The starting design was a 79-residue minibinder modelled against a DUF3915 family protein from Ectobacillus, with its first strand lying alongside the target's last strand. The target sequence may be just one domain of that protein.

Target: MFWSYREEMRNNTESALLQNVASGTYIAQLLIRNTHAVYKNIVFEGYANHIALFSGGNIPASGILRVHPDDIIAIVI

Starting design: DEEEESLSTMFIIKESEEEGEEFLKIIAEWLKLPEEYIDDNGVIKAPGVRIIYLGGDPSILKFEVDSEELAEEIIELLQ

A model of the two together, with the target as the first chain:
Amino acid sequence: MFWSYREEMRNNTESALLQNVASGTYIAQLLIRNTHAVYKNIVFEGYANHIALFSGGNIPASGILRVHPDDIIAIVI
Amino acid sequence: DEEEESLSTMFIIKESEEEGEEFLKIIAEWLKLPEEYIDDNGVIKAPGVRIIYLGGDPSILKFEVDSEELAEEIIELLQ
Repeated sequence: MFWSYREEMRNNTESALLQNVASGTYIAQLLIRNTHAVYKNIVFEGYANHIALFSGGNIPASGILRVHPDDIIAIVI
Repeated sequence: DEEEESLSTMFIIKESEEEGEEFLKIIAEWLKLPEEYIDDNGVIKAPGVRIIYLGGDPSILKFEVDSEELAEEIIELLQ
């Protein structure tokens, strides 16, 4: 009896969360570690050097929200 | 279909597989699911929601929900 490589690949593909979200995608809700507020109605602007960028909605100062993926607790698209 | 249907995809991220499994139990109890609530592929099907336990480290749970209200309820379970 020998182990199948296909079973191992299935487990690995499940971890590619943010790599599959296109720039310009509308994000209904984003919950980040250590925040009191849920960001709502924002747009995913891009993903660079493992940092996710968001704009719009209730992001203060009309700026870009920069989020390390490890700080994301929940995301609703 | 004139009603505003909200189909939401949610991803919830836990710091470890243990924490992911703990949250999954909370969800199963909240939805009143039977004892064998997850199938061999890591999928849970319930009225208005489909949950795919992706696992890993960090642990990822994917939710497909029929309504924005259900998504909000799930977010409340995190807080």

The binder's T9, F11 and I13 formed backbone hydrogen bonds with target I77, I75 and I73, respectively. Hydrophobic side chains flanked this pairing: M10 rested on target V76, F11 on target L17 and I75, and I13 on target I72 and I73. Beyond the strand, E15 made a salt bridge with target R33, and L78 in the second helix lay against target L31.

All structures and binding outcomes described here are computational estimates, and none was measured. Each trial made substitutions in the best binder so far, called the reference, and was compared with it.

Trial 1 made E72S, which was predicted to improve binding. In the binder's second helix, the glutamate had only grazed target Q29, whereas the serine hydrogen-bonded to it, and binder I75 also came to rest on that glutamine. A short polar side chain may have let the helix settle closer. E72S was carried forward.

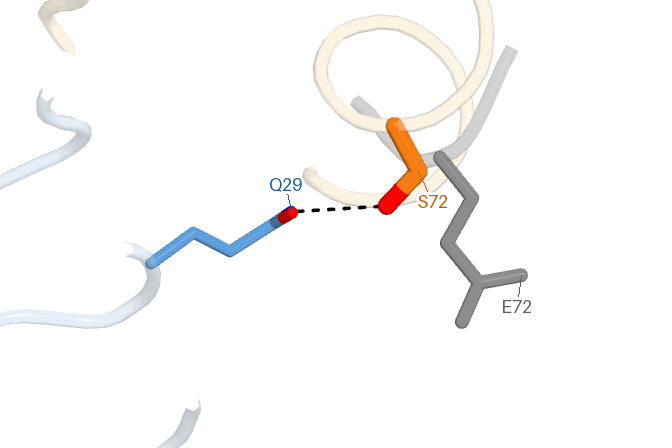
E72S beside target Q29, with the old side chain in gray, the new one in orange and the target in blue. Dashes in these pictures mark polar contacts in a single prediction; the description keeps to bonds found in a majority of the models.

In trial 2, E3Y was predicted to leave binding about the same. Neither glutamate nor tyrosine made a lasting contact with the target from this loop near the binder's N terminus, so the ring apparently had nothing to add. The reference was unchanged.

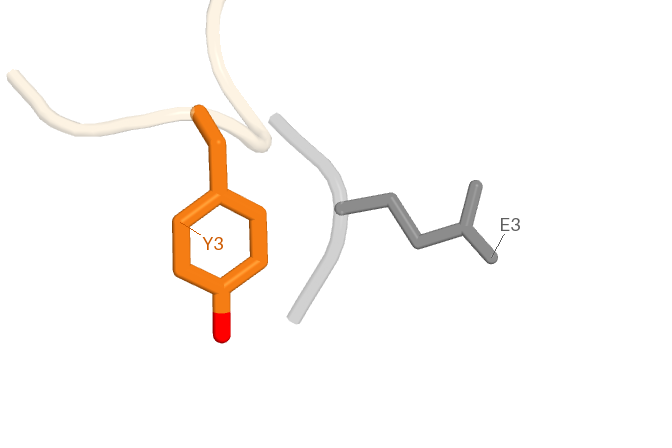
E3Y, with the old binder laid onto the new pose and no target residue close enough to draw.

Trial 3 combined E3Y with I13A, and the variant was predicted to bind better. Y3 again found no partner. In the first strand, A13 kept the backbone hydrogen bond to target I73 and gained packing against target L17. The binder shifted, bringing P58 onto target A16 while F11 left target T13 and L54 left target M9 and R10. Since E3Y alone had made no difference, the smaller side chain at position 13 was the likely cause, perhaps by permitting this new seating. Both substitutions were kept.

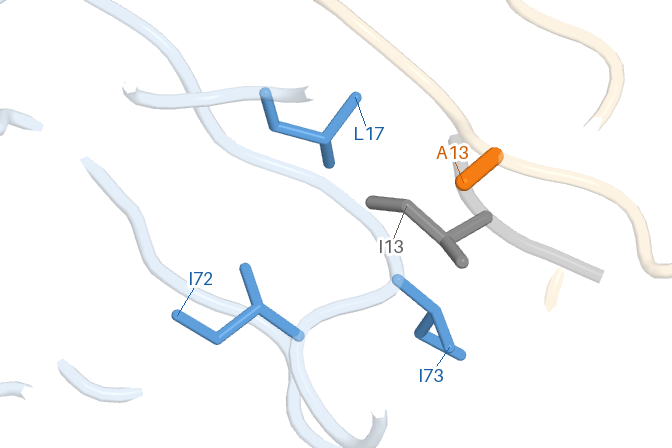
I13A with target L17, I72 and I73.

F11P, in trial 4, was expected to give a far weaker binder. The phenylalanine had lain against target L17 and I75 and hydrogen-bonded to the latter's backbone, but the proline variant could not be placed reliably on the target. Proline lacks both the aromatic ring and the amide hydrogen used in strand pairing, so it probably undermined packing and pairing together. F11 stayed.

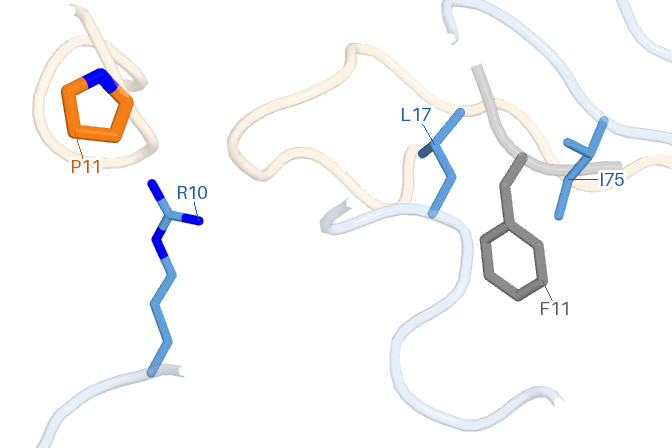
F11P laid onto the earlier design's pose, with target R10, L17 and I75.

Trial 5 tested I12V, with no appreciable change in predicted binding. Although it belonged to the pairing strand, residue 12 only brushed target L17, I73 and A74, whether isoleucine or valine. The lost methyl group seemed to matter little, and the substitution was not adopted.

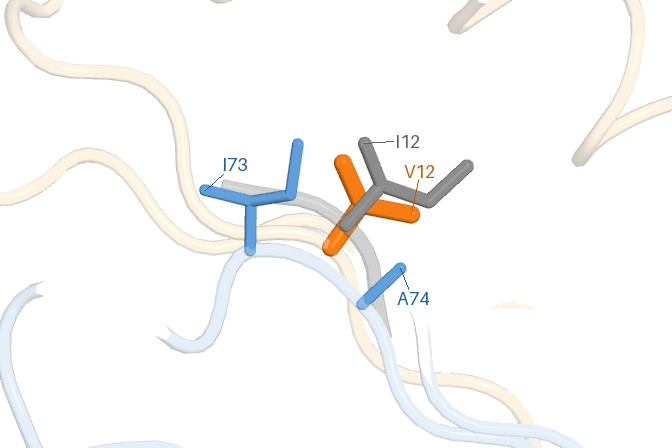
I12V with target I73 and A74.

With I60V, trial 6 was predicted to bind more tightly. This residue in the binder's fourth strand packed against target L17 both before and after, so the contacts did not explain the gain. The smaller valine may simply have fitted more comfortably. The variant became the reference.

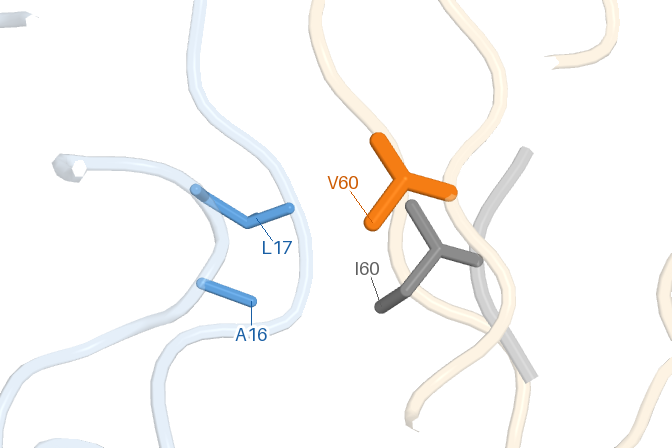
I60V with target A16 and L17.

Trial 7 introduced D1S, S8Y and I75V, and was expected to be a stronger binder. Residue 1 stayed free of the target. In the first strand, S8 had skimmed target V76 and I77, while the larger Y8 packed against target A28 and V76. In the second helix, residue 75 exchanged target V76 for target L31. Better coverage of this hydrophobic surface was a plausible reason, though no substitution was tested separately. All three were carried forward.

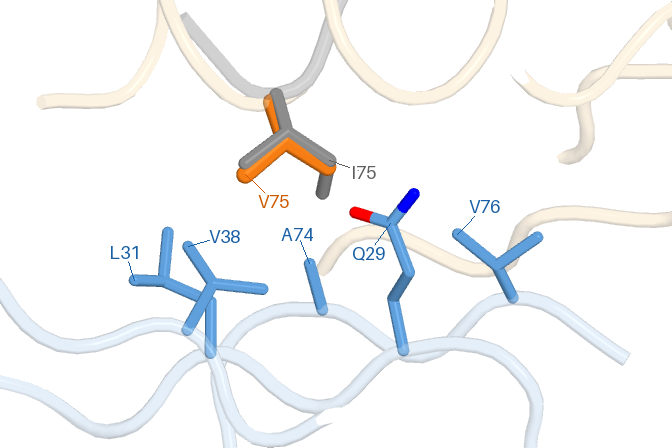
I75V with target Q29, L31, V38, A74 and V76.

In trial 8, E15D, E21R, E29R and Y53M together were predicted to improve binding. The shorter D15 preserved the salt bridge to target R33. Positions 21 and 29 in the first helix and 53 in the third strand had no persistent target contact before or after, and binder Y8 lost its packing on target A28. These contacts offered no clear reason for the improvement. All four substitutions entered the reference.

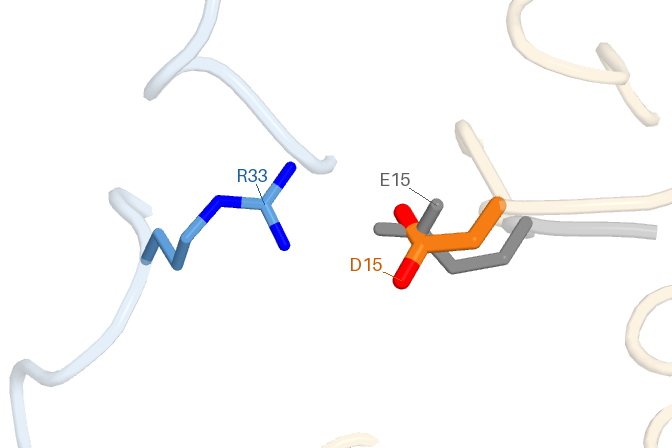
E15D with target R33.

Trial 9 changed the first strand with L7E, Y8D and T9I, and was predicted to bind far worse. Locally, little changed: residue 7 still grazed target I77, residue 8 still met target V76, and residue 9 kept its backbone bond to target I77. Binder V75, however, lost target L31. Putting a carboxylate in place of an aromatic ring against valine may have been costly, but the three effects could not be separated. The set was discarded.

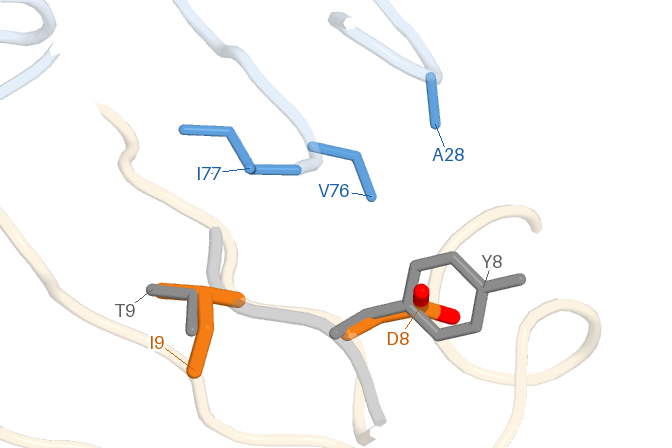
T9I and Y8D with target A28, V76 and I77.

F11V, D15F and E68D, in trial 10, were predicted to impair binding severely. Residue 11 gave up target L17 and I75 for target V76, F15 could not keep the salt bridge to target R33, and residue 68 lost its light touch on target A28 and Q29. The strand pairing slipped by one residue, so that binder M10 and I12 took over the backbone bonds to target I77 and I75. This suggested that the ring, the salt bridge or both had helped set the register. None was kept.

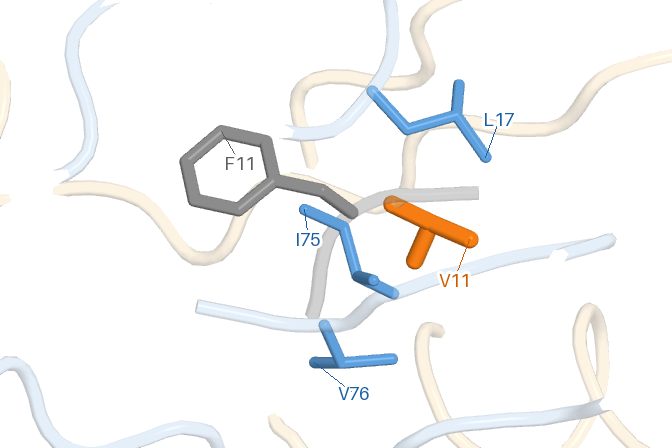
F11V with target L17, I75 and V76.

Trial 11 brought together I12V, A13I, D57S and E68N, and was expected to be a much weaker binder. V12 remained marginal, and S57 lost a faint contact with target R10. I13 kept its backbone bond and added packing on target I73, and N68 hydrogen-bonded to target Q29, but binder P58 came off target A16. That contact had appeared with I13A, so renewed bulk at position 13 was a reasonable, though unproven, suspect. The reference stood.

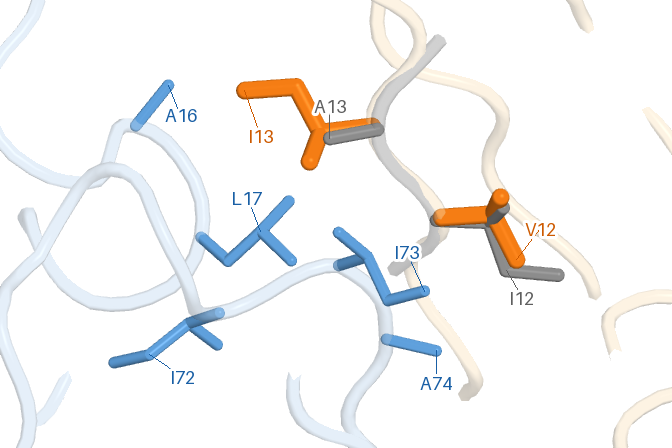
A13I and I12V with target A16, L17, I72, I73 and A74.

In trial 12, the M10D variant was predicted to bind far more weakly. Methionine had packed against target V76 from the first strand, and with aspartate no dependable bound arrangement emerged. A short, charged side chain probably could not replace that hydrophobic packing and would be costly to shield from water. M10 was retained.

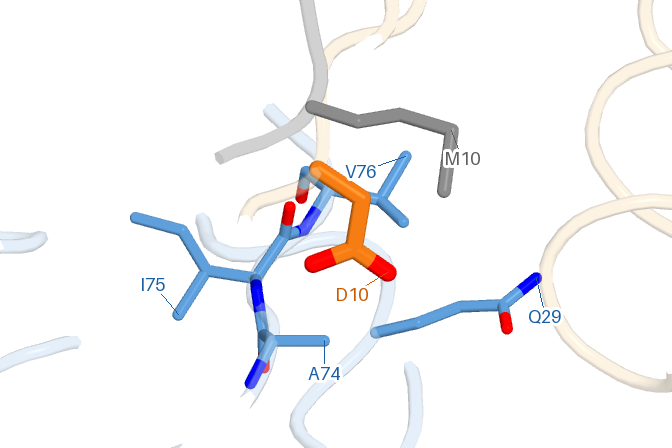
M10D laid onto the earlier design's pose, with target Q29, A74, I75 and V76.

Trial 13 made L78R, which was predicted to impair binding. From the end of the second helix, arginine kept the leucine's contact with target L31 and also reached target I73, but it placed a positive charge near target R33. Repulsion, possibly along with the greater size, may have outweighed the extra packing. The substitution was dropped.

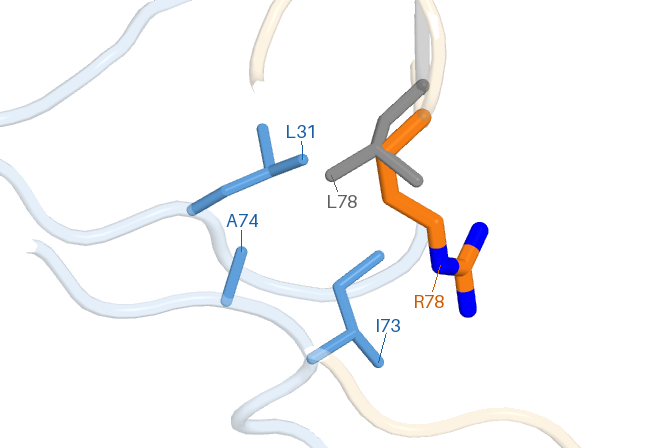
L78R with target L31, I73 and A74.

At the same position, L78F in trial 14 was predicted to bind much worse. The ring touched target I73 and A74 as well as L31, while binder V75 lost its own packing on that leucine. Phenylalanine may have crowded out its helical neighbour. Both larger replacements had thus reached more of the target and fared worse, and L78 remained.

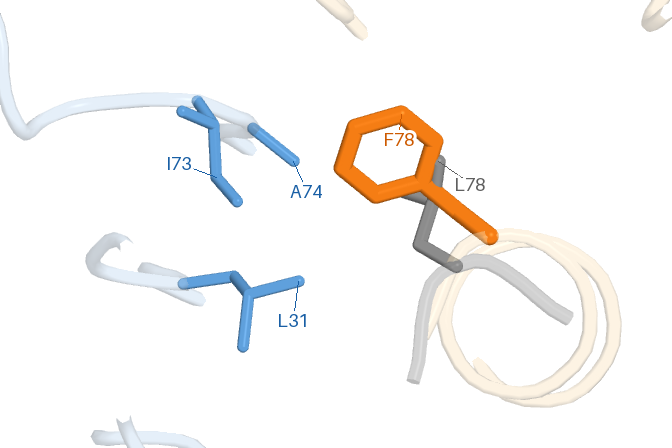
L78F with target L31, I73 and A74.

Trial 15, D57E, was expected to bind about as well as the reference. The aspartate in this loop had lightly touched target R10. Glutamate brushed both Y5 and R10 of the target, and binder L54 gained packing on target Y5. These peripheral additions apparently counted for little, and D57E was not carried forward.

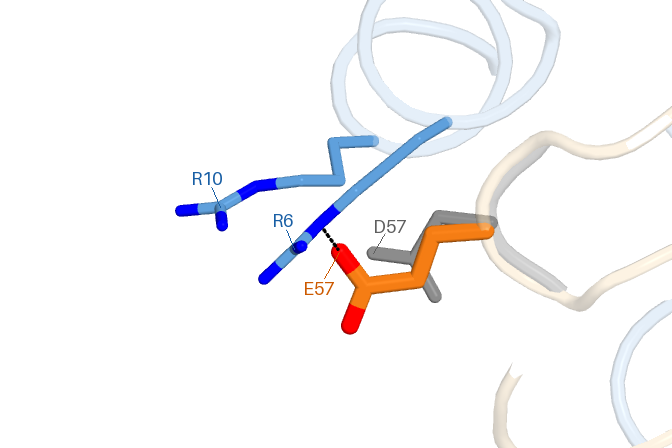
D57E with target R6 and R10.

In trial 16, F63L left predicted binding essentially unchanged. Neither side chain engaged the target from this position in the fourth strand, and leucine presumably preserved enough hydrophobic character for the binder's own fold. The reference kept F63.

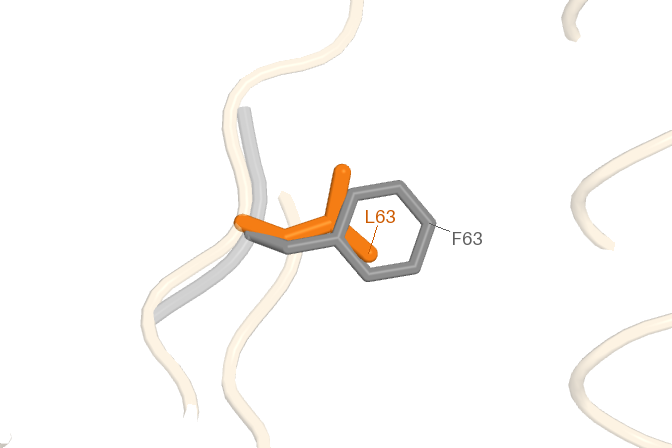
F63L, with no target residue near enough to draw.

Trial 17 paired A13P with V43E and was predicted to bind far more weakly. Position 43 in the second strand had no stable target contact in either form. P13 lost the alanine's backbone bond to target I73 and its packing on target L17, and merely skimmed target I72 and I73. Binder D15, P58 and A71 also parted from target R33, A16 and V76, respectively. New packing of Y8, I12 and V75 on target A28, A74 and V38 did not compensate. Proline probably opened this end of the strand pairing, although V43E could also have disturbed the fold. Neither was kept.

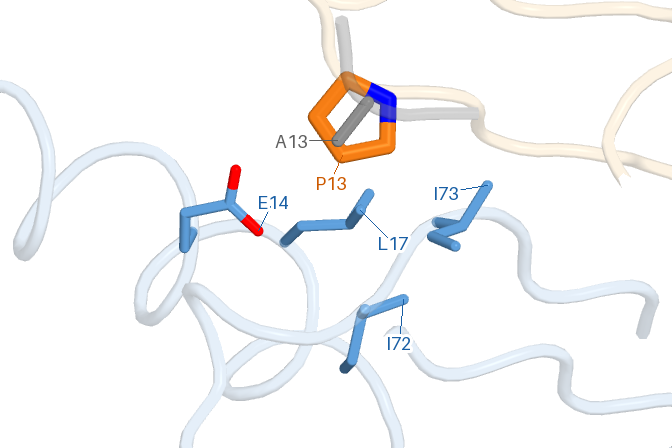
A13P with target E14, L17, I72 and I73.

I12M, D57K and P58R, in trial 18, were expected to make a far weaker binder. In the reference, I12 and D57 had made only glancing contacts, while P58 sat against target A16. The variant had no trustworthy placement, so its contacts could not explain the result. Replacing a rigid proline and adding positive charges to a loop near target R10 were possible causes. The set was rejected.

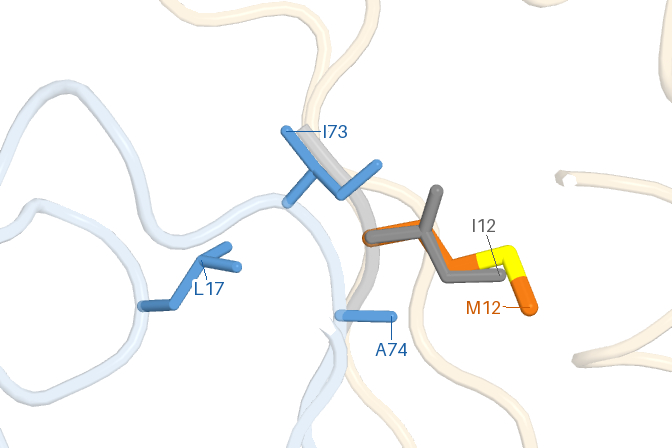
I12M laid onto the earlier design's pose, with target L17, I73 and A74.

The best design overall came from trial 8 and carried D1S, E3Y, S8Y, I13A, E15D, E21R, E29R, Y53M, I60V, E72S and I75V. It was predicted to bind far better than the starting design, and its interface was modelled with confidence.

Final design: SEYEESLYTMFIAKDSEEEGREFLKIIARWLKLPEEYIDDNGVIKAPGVRIIMLGGDPSVLKFEVDSEELASEIVELLQ

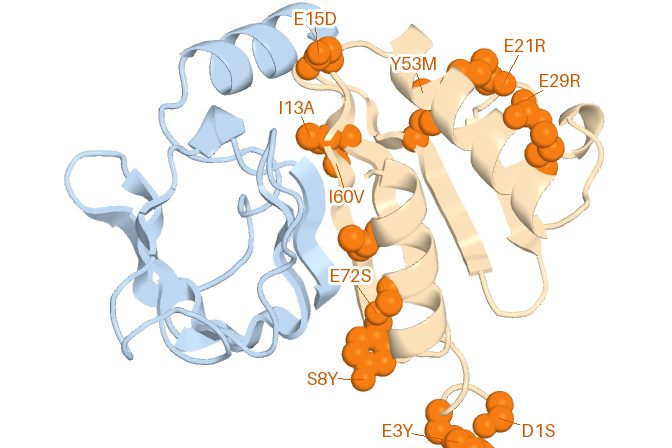
The whole final complex, with the target in pale blue, the binder in pale orange and the side chains that differ from the start as orange spheres.

Against this target, the predictions favored a binder strand paired through the backbones of positions 9, 11 and 13 with target I77, I75 and I73, with hydrophobic packing on both sides. Around target L17, they favored an aromatic F11 accompanied by the smaller A13 and V60, with P58 on neighbouring target A16. On the other side, binder Y8, M10 and A71 covered target V76, and the moderately sized aliphatic V75 and L78 covered target L31. Binder Q79 also lay on that leucine and hydrogen-bonded to the backbone of target H36. Short polar residues suited the edges, with serine at 72 for target Q29 and an acid at 15 for target R33.

The predictions disfavored proline in the pairing strand, an acid at position 10, and arginine or phenylalanine at 78. Less directly, since the evidence came from combined substitutions, they also argued against bulk at 13, acids at 7 and 8, and positive charges at 57 and 58. Touching more of the target was not enough, and the favored side chains were those that fitted while leaving the strand pairing intact.